**Interviewer:** The target is an anti-sigma factor antagonist from Micromonospora. Its site is a largely hydrophobic surface of helices and loops, with polar and charged residues alongside.

The target sequence: MSIGPFTVAEGRGRLVVTGEIDIATSGELASVLADLLDGAPPAALELDFGGVRFLDSSGILVLLRAQGRAADRGCRLTVADVQPTVRRVLEITGVLELLGLGTSAEAADDAPPIR

The starting minibinder, 68 residues long: SSIFAGLTESERRIVLIALLFDRYIRALEGQDEGFREYFEEAEEVIKKFYLTPEVEELLKEIREFLNQ

Backbone model:
């Protein structure tokens, strides 16, 4: 799993996450998000999940705690570009409803209907 | 200490469903002996709160898997 780059423009932050979020990697993501949200967080933070291939309950817990921190700091936390398999777990658990979707198009499931 | 510490009731529901999904994926891969017993208890707890279509579909899918 790799985390970054992190960019900020006009109060909007974007963090790229790539790889698998599981029990072996979720602690690193939690630490990065805590540092961003406990510091001077942007008004909105978008997690670009376009490169995230796997997400389990350890990753779900990280997102829930990050959402709570973000809300406490007045930061709107969203996820974007979610791949179909990861979208399934986010939908089944209700995390998508809690966080909302970012500004980017969804993964392959949201591909143009012309196919 | 519980992984549920400090979570709202709705967040606890989210985590319970995520844990079920984790174990289901391992069971599909043949890597979770005892999954049937776990599912029977987890399903009973999950049915006590409002079920979305997504959760209902997952529970149905797991029951079909276990009955094969």
């Amino acid at each position: 799993m790799s985390i970054g780059p992190f960019t900020v423009a006009e109060g909007r932050g974007r963090l790229v996450v790539t790889g698998e979020i599981d029990i072996a990697t979720s602690g690193e993501l939690a630490s990065v998000l805590a540092d961003l949200l406990d510091g001077a967080p942007p008004a909105a933070l978008e997690l670009d999940f376009g490169g995230v291939r796997f997400l389990d309950s350890s990753g779900i817990l990280v997102l829930l705690r990050a959402q709570g921190r973000a809300a406490d700091r007045g930061c709107r936390l969203t996820v974007a570009d979610v791949q179909p398999t990861v979208r399934r777990v986010l939908e089944i658990t209700g995390v998508l409803e809690l966080l909302g979707l970012g500004t980017s198009a969804e993964a392959a499931d949201d591909a143009p209907p012309i196919r | 200490s519980s992984i549920f510490a400090g979570l709202t009731e709705s967040e606890r529901r989210i985590v319970l469903i995520a844990l079920l999904f984790d174990r289901y994926i391992r069971a599909l891969e043949g890597q979770d002996e005892g999954f049937r017993e776990y599912f029977e208890e987890a399903e009973e707890v999950i049915k006590k709160f409002y079920l979305t279509p997504e959760v209902e579909e997952l529970l149905k899918e797991i029951r079909e898997f276990l009955n094969q």

How are mutants judged?

**Designer:** Structures and binding effects alike are computed from modelled interfaces, not measured. Each binder mutant is compared with the parent sequence, the best so far, and its mutations carry forward only if it does better.

**Interviewer:** Will the target be bound less tightly after A18L?

**Designer:** Yes, far less tightly, by prediction. Ala18, in the binder's first helix, rests against the target's Ser57 and Ile60. With leucine, the binder cannot be placed reliably, which suggests there is too little room for a large side chain.

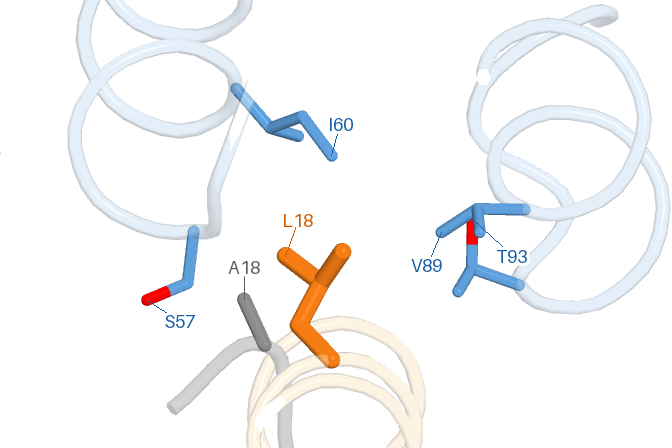
A18L with target Ser57 and Ile60; the old side chain is gray, the new one orange and target residues blue. In every panel, a dashed line is a polar contact in that particular model; the text follows the consensus of the predictions, so the two can differ.

**Interviewer:** Could I17L boost binding?

**Designer:** No, predicted binding stays level. Isoleucine in the first helix touches the target's Ile92 and Thr93, while leucine keeps only Thr93. The similar hydrophobic side chain seems an adequate substitute.

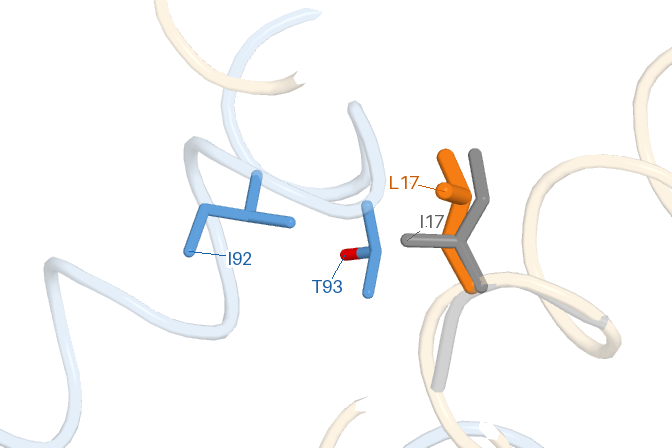
I17L with target Ile92 and Thr93.

**Interviewer:** Give a verdict on E61L: tighter, looser, or the same?

**Designer:** Looser, as modelled. Glu61, in the binder's third helix, forms a salt bridge with target Arg88. Leucine has no charge to offer and finds no lasting partner, which probably explains the loss.

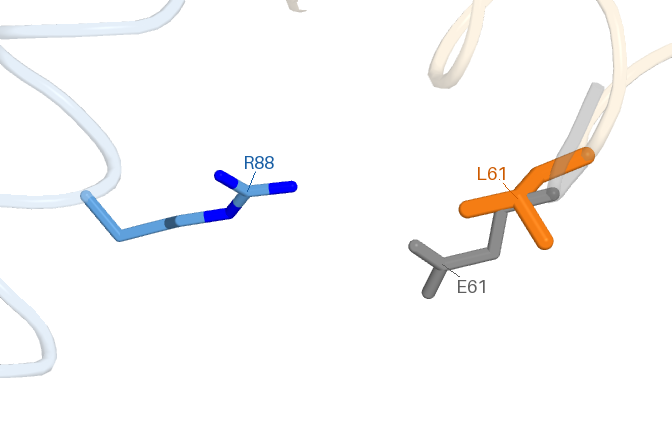
E61L with target Arg88.

**Interviewer:** Will D22H with E54P weaken the hold?

**Designer:** No, it is predicted to be about equally tight. Binder Asp22 hydrogen-bonds to target Ser57 but sits near the like charge of Asp56. Histidine instead lies against target Phe54 and Asp56 and bonds to Leu55's backbone. Proline largely gives up the glutamate's contacts with target Glu91 and Ile92, so gains and losses may cancel.

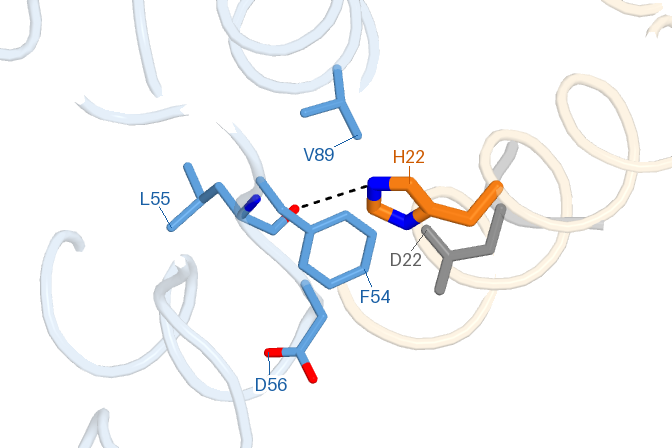
D22H with target Phe54, Leu55 and Asp56, the old binder overlaid on the new pose.

**Interviewer:** Could I14V with D22R strengthen binding?

**Designer:** No, it is expected to stay level. Valine, in the first helix, keeps contact with target Leu64 and Thr93 and adds Val95. Arginine removes the like-charge pairing, but loses the hydrogen bonds to target Ser57 and touches only Phe54.

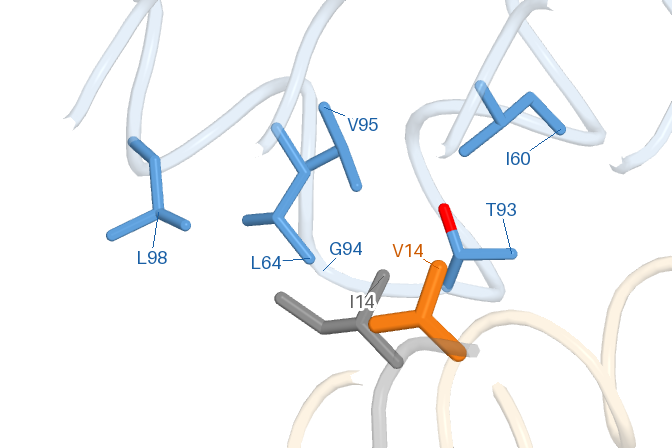
I14V with target Leu64, Thr93 and Val95.

**Interviewer:** Tighter, looser, or the same for A5Q with E61Y?

**Designer:** Looser, by prediction. Binder loop position 5 only grazes target Arg65 either way. Tyrosine loses the salt bridge to target Arg88, and although binder Glu57 picks up that arginine, it apparently does not compensate.

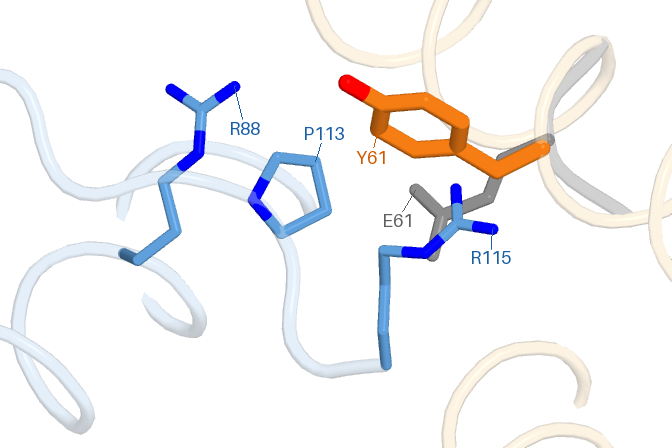
E61Y with target Arg88, Pro113 and Arg115.

**Interviewer:** Will the target be held less tightly after D22N and E61K?

**Designer:** Yes, much less tightly in the model. Asparagine bonds to the backbone of target Leu55 and Ser57 without the aspartate's charge. Lysine abandons target Arg88 for Ile114. Reversing the charge of a salt-bridge partner is the likelier cost, though the mutations come together.

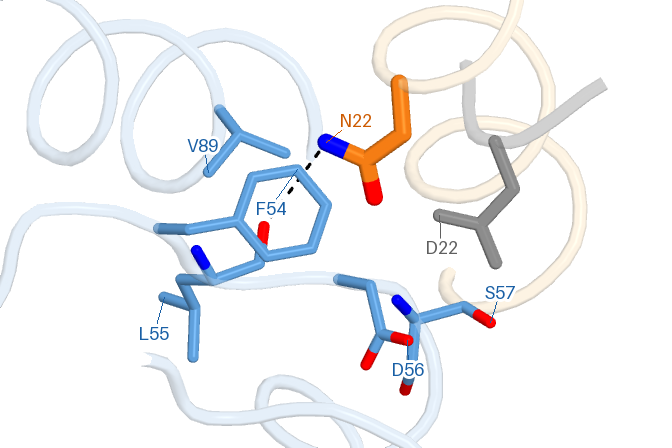
D22N with target Leu55, Asp56 and Ser57.

**Interviewer:** Could F4Y with D22H boost affinity?

**Designer:** Yes, a boost is predicted, and this becomes the parent sequence. Phe4, in a binder loop, has no stable contact, whereas tyrosine hydrogen-bonds to target Ser57 and the Ser58 backbone and leans on Leu61. Histidine again replaces the acid beside target Asp56 and bonds to Leu55's backbone. Since D22H with E54P gives no gain, the tyrosine's hydroxyl plausibly contributes, but neither mutation is tested alone.

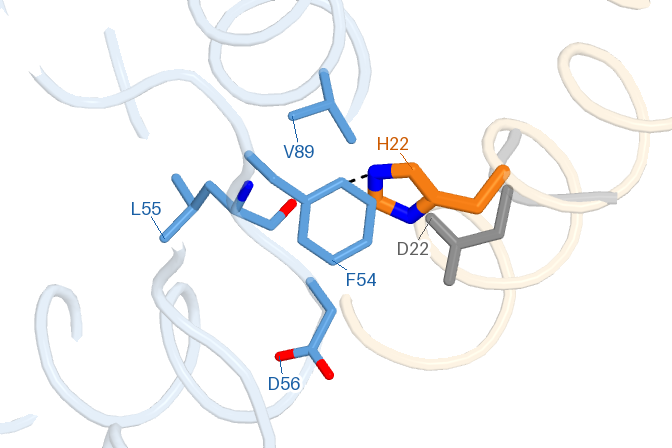
D22H with target Phe54, Leu55 and Asp56, the old binder superimposed on the new pose.

**Interviewer:** What is the verdict on L19N with E54P?

**Designer:** Tighter, as computed, and both join the parent sequence. Leu19, in the binder's first helix, only brushes target Ser57, while asparagine gives that polar residue a hydrogen bond. Proline settles against target Ile92, which the glutamate scarcely reaches in this parent. Either change could help.

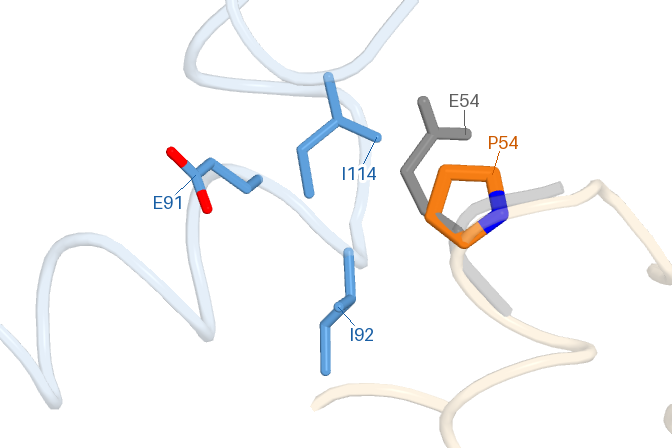
E54P with target Glu91 and Ile92.

**Interviewer:** Will I17K with H22F loosen binding?

**Designer:** No, the prediction is about equally tight. Lysine preserves the contacts with target Ile92 and Thr93 and adds a salt bridge to Asp109. Phenylalanine trades histidine's backbone hydrogen bond for hydrophobic contact with target Ile60 and Val89. The exchanges appear to balance.

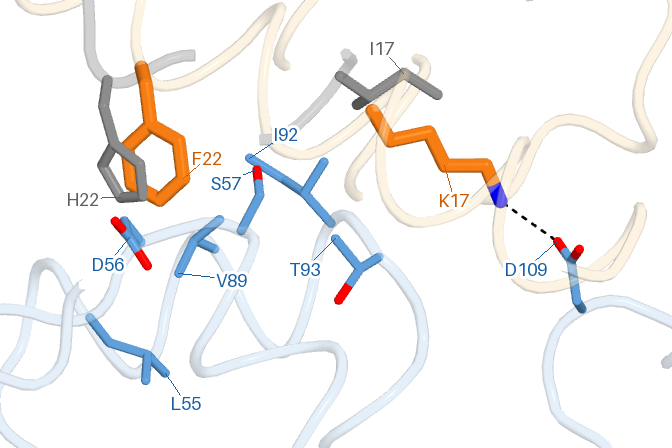
H22F and I17K with target Asp56, Val89, Ile92 and Asp109.

**Interviewer:** Could A18T with E61G improve the grip?

**Designer:** No, it is expected to reduce binding. Threonine keeps alanine's contact with target Ser57 and adds Asp56 and Val89, while glycine forfeits the bridge to target Arg88. Crowding, the missing charge or glycine's poor fit in a helix could each be responsible.

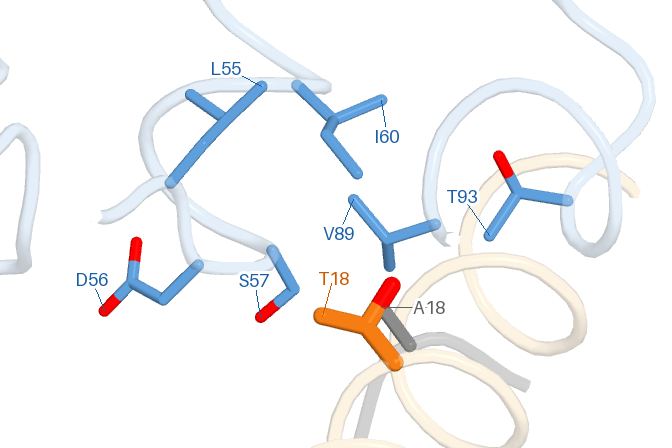
A18T with target Asp56, Ser57 and Val89.

**Interviewer:** H22N with G34N: tighter, looser, or the same?

**Designer:** Looser, in the model. Binder Asn22 retains target Phe54 and the Leu55 backbone bond but loses Asp56, and binder Tyr4 loses both hydrogen bonds. Binder loop position 34 makes no sustained target contact before or after.

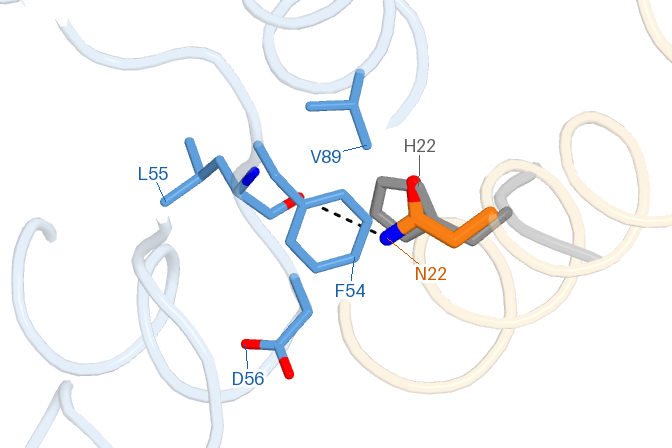
H22N with target Phe54, Leu55 and Asp56.

**Interviewer:** Will binding be less tight after F21V and P54M?

**Designer:** Yes, a large drop is predicted. Phe21, in the binder's first helix, spans target Thr85, Arg88, Val89 and Ile92, while valine reaches only Val89. Methionine keeps proline's contact with target Ile92 and adds Glu91, so losing the broad ring looks the likelier cause.

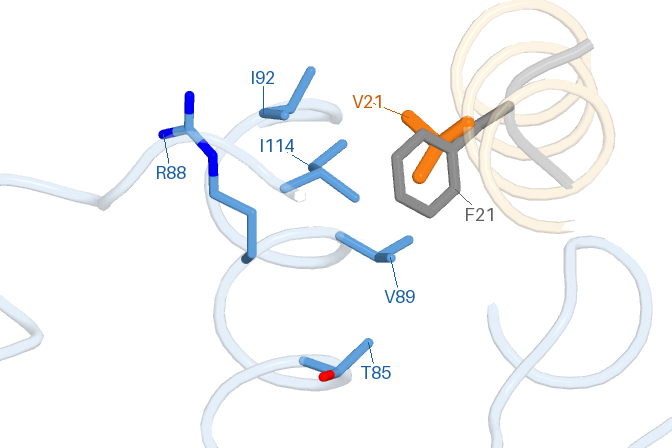
F21V with target Thr85, Arg88, Val89 and Ile92.

**Interviewer:** Could I14V with L58K raise affinity?

**Designer:** No, computed binding falls sharply. Valine keeps all of isoleucine's partners. Lysine, in the third helix, presses on target Ile92, which leucine only skims, and binder Tyr4 loses its hydrogen bonds. A charge beside that hydrophobic residue may be costly.

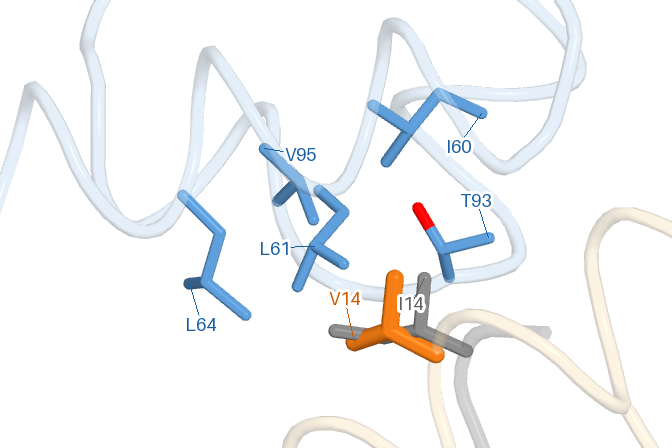
I14V with target Ile60, Leu64, Thr93 and Val95.

**Interviewer:** And the verdict on H22N alone?

**Designer:** Looser, by prediction, so the loss does not require G34N. The contact with target Asp56 disappears again, along with binder Tyr4's hydrogen bonds. Histidine's larger ring may seat the binder better against this target loop.

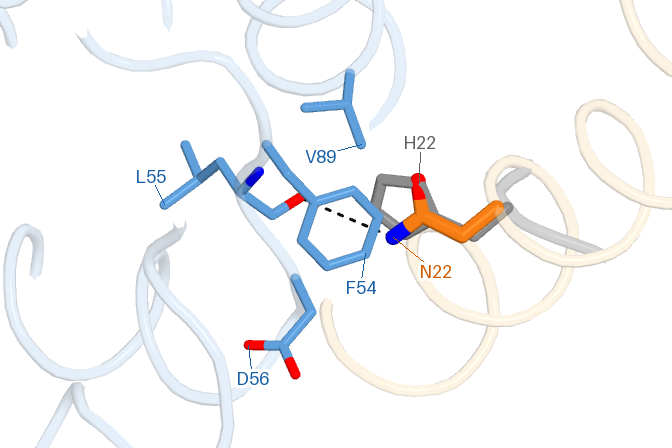
H22N with target Phe54, Leu55, Asp56 and Val89.

**Interviewer:** Will F21M with E61K leave the target less tightly bound?

**Designer:** Yes, far less tightly, as modelled. Methionine keeps target Arg88 and Val89 but misses Thr85 and Ile92, and lysine loses the salt bridge. Both mutations remove contacts from the same target helix, and their shares cannot be separated.

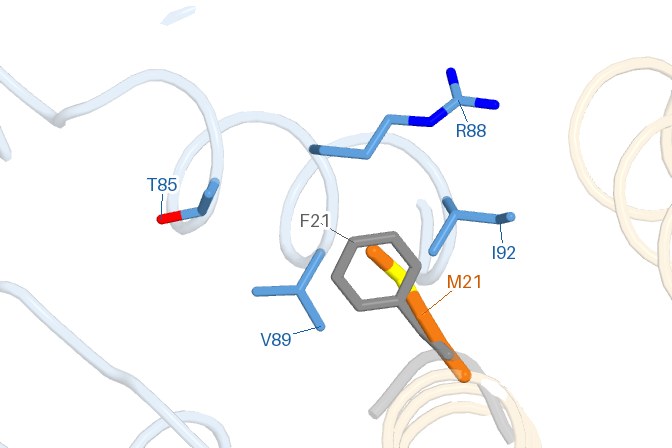
F21M with target Thr85, Arg88, Val89 and Ile92.

**Interviewer:** Could F49G boost binding?

**Designer:** Yes, it is predicted to, and it enters the parent sequence. Neither residue at this binder loop position has a steady hold on the target, and some contacts vanish elsewhere, including those of binder Ile14 with target Ile60 and Val95. The contacts do not explain this gain.

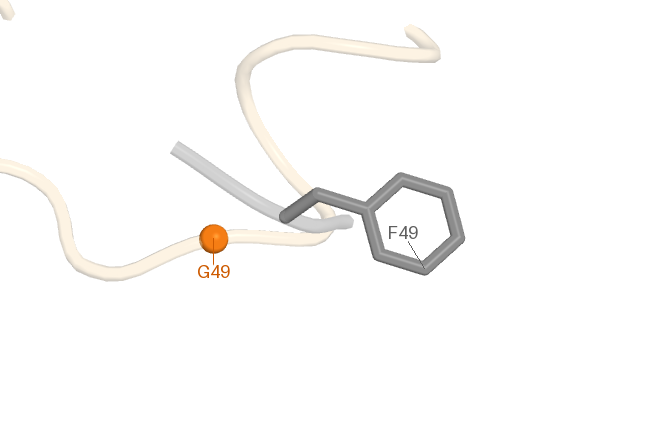
F49G, with no target residue near enough to draw.

**Interviewer:** Tighter, looser, or the same for I14V alone?

**Designer:** About the same, as computed. Both side chains touch target Thr93, so isoleucine's extra carbon seems dispensable. That points toward L58K as the trouble in the earlier pair, although the parent sequence differs.

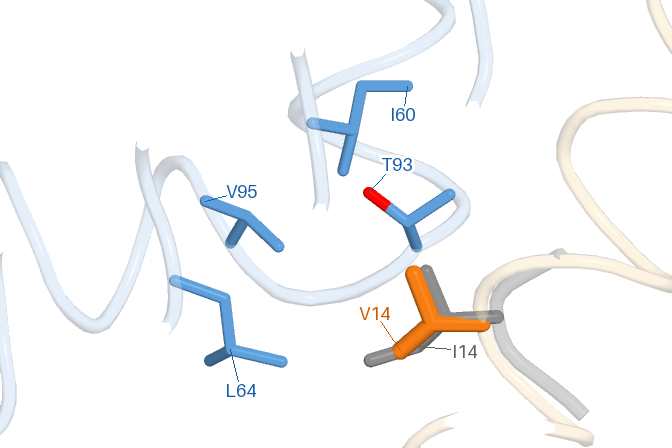
I14V with target Ile60, Leu64, Thr93 and Val95.

**Interviewer:** Will the target be bound less tightly after Y4F and F21L?

**Designer:** Yes, much less tightly, by prediction. Binder Phe4 stays against target Ile23, Ser58 and Leu61 but lacks the hydroxyl for bonding to Ser57 and Ser58. Leucine loses the ring's contact with target Thr85. Both losses may matter.

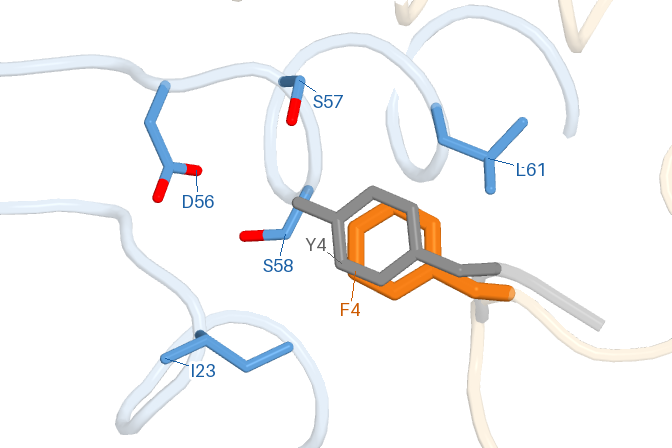
Y4F with target Ile23, Ser57, Ser58 and Leu61.

**Interviewer:** Which design is best overall?

**Designer:** The one carrying F4Y, L19N, D22H, F49G and E54P, which is predicted to bind far better than the start.

Its sequence: SSIYAGLTESERRIVLIANLFHRYIRALEGQDEGFREYFEEAEEVIKKGYLTPPVEELLKEIREFLNQ

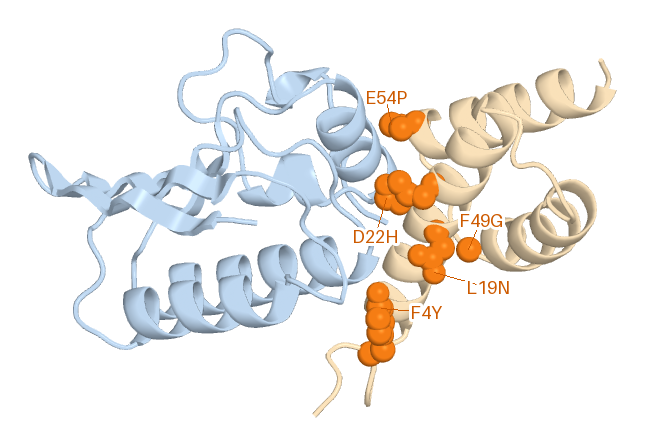
The final complex, target pale blue and binder pale orange, with side chains that differ from the start as orange spheres.

**Interviewer:** What does this target want from a binder?

**Designer:** The predictions favor two groups of contacts. In one, binder Phe21 lays a broad aromatic ring across target Thr85, Arg88, Val89 and Ile92, while binder Glu61 supplies a negative charge for that arginine. In the other, the binder's Tyr4, Asn19 and His22 offer hydrogen bonds to the target stretch from Leu55 to Ser58, without placing an acid beside Asp56.

Elsewhere on the binder, they favor a small alanine at 18 and, for unclear reasons, glycine at 49. Proline at 54 fits against target Ile92, though its own effect is not isolated, and positions 14 and 17 tolerate similar hydrophobic side chains. They argue against bulk at 18, asparagine in place of His22 and removing the acid at 61. From paired mutations only, they also disfavor replacing the ring at 21, dropping the hydroxyl at 4 and putting lysine at 58.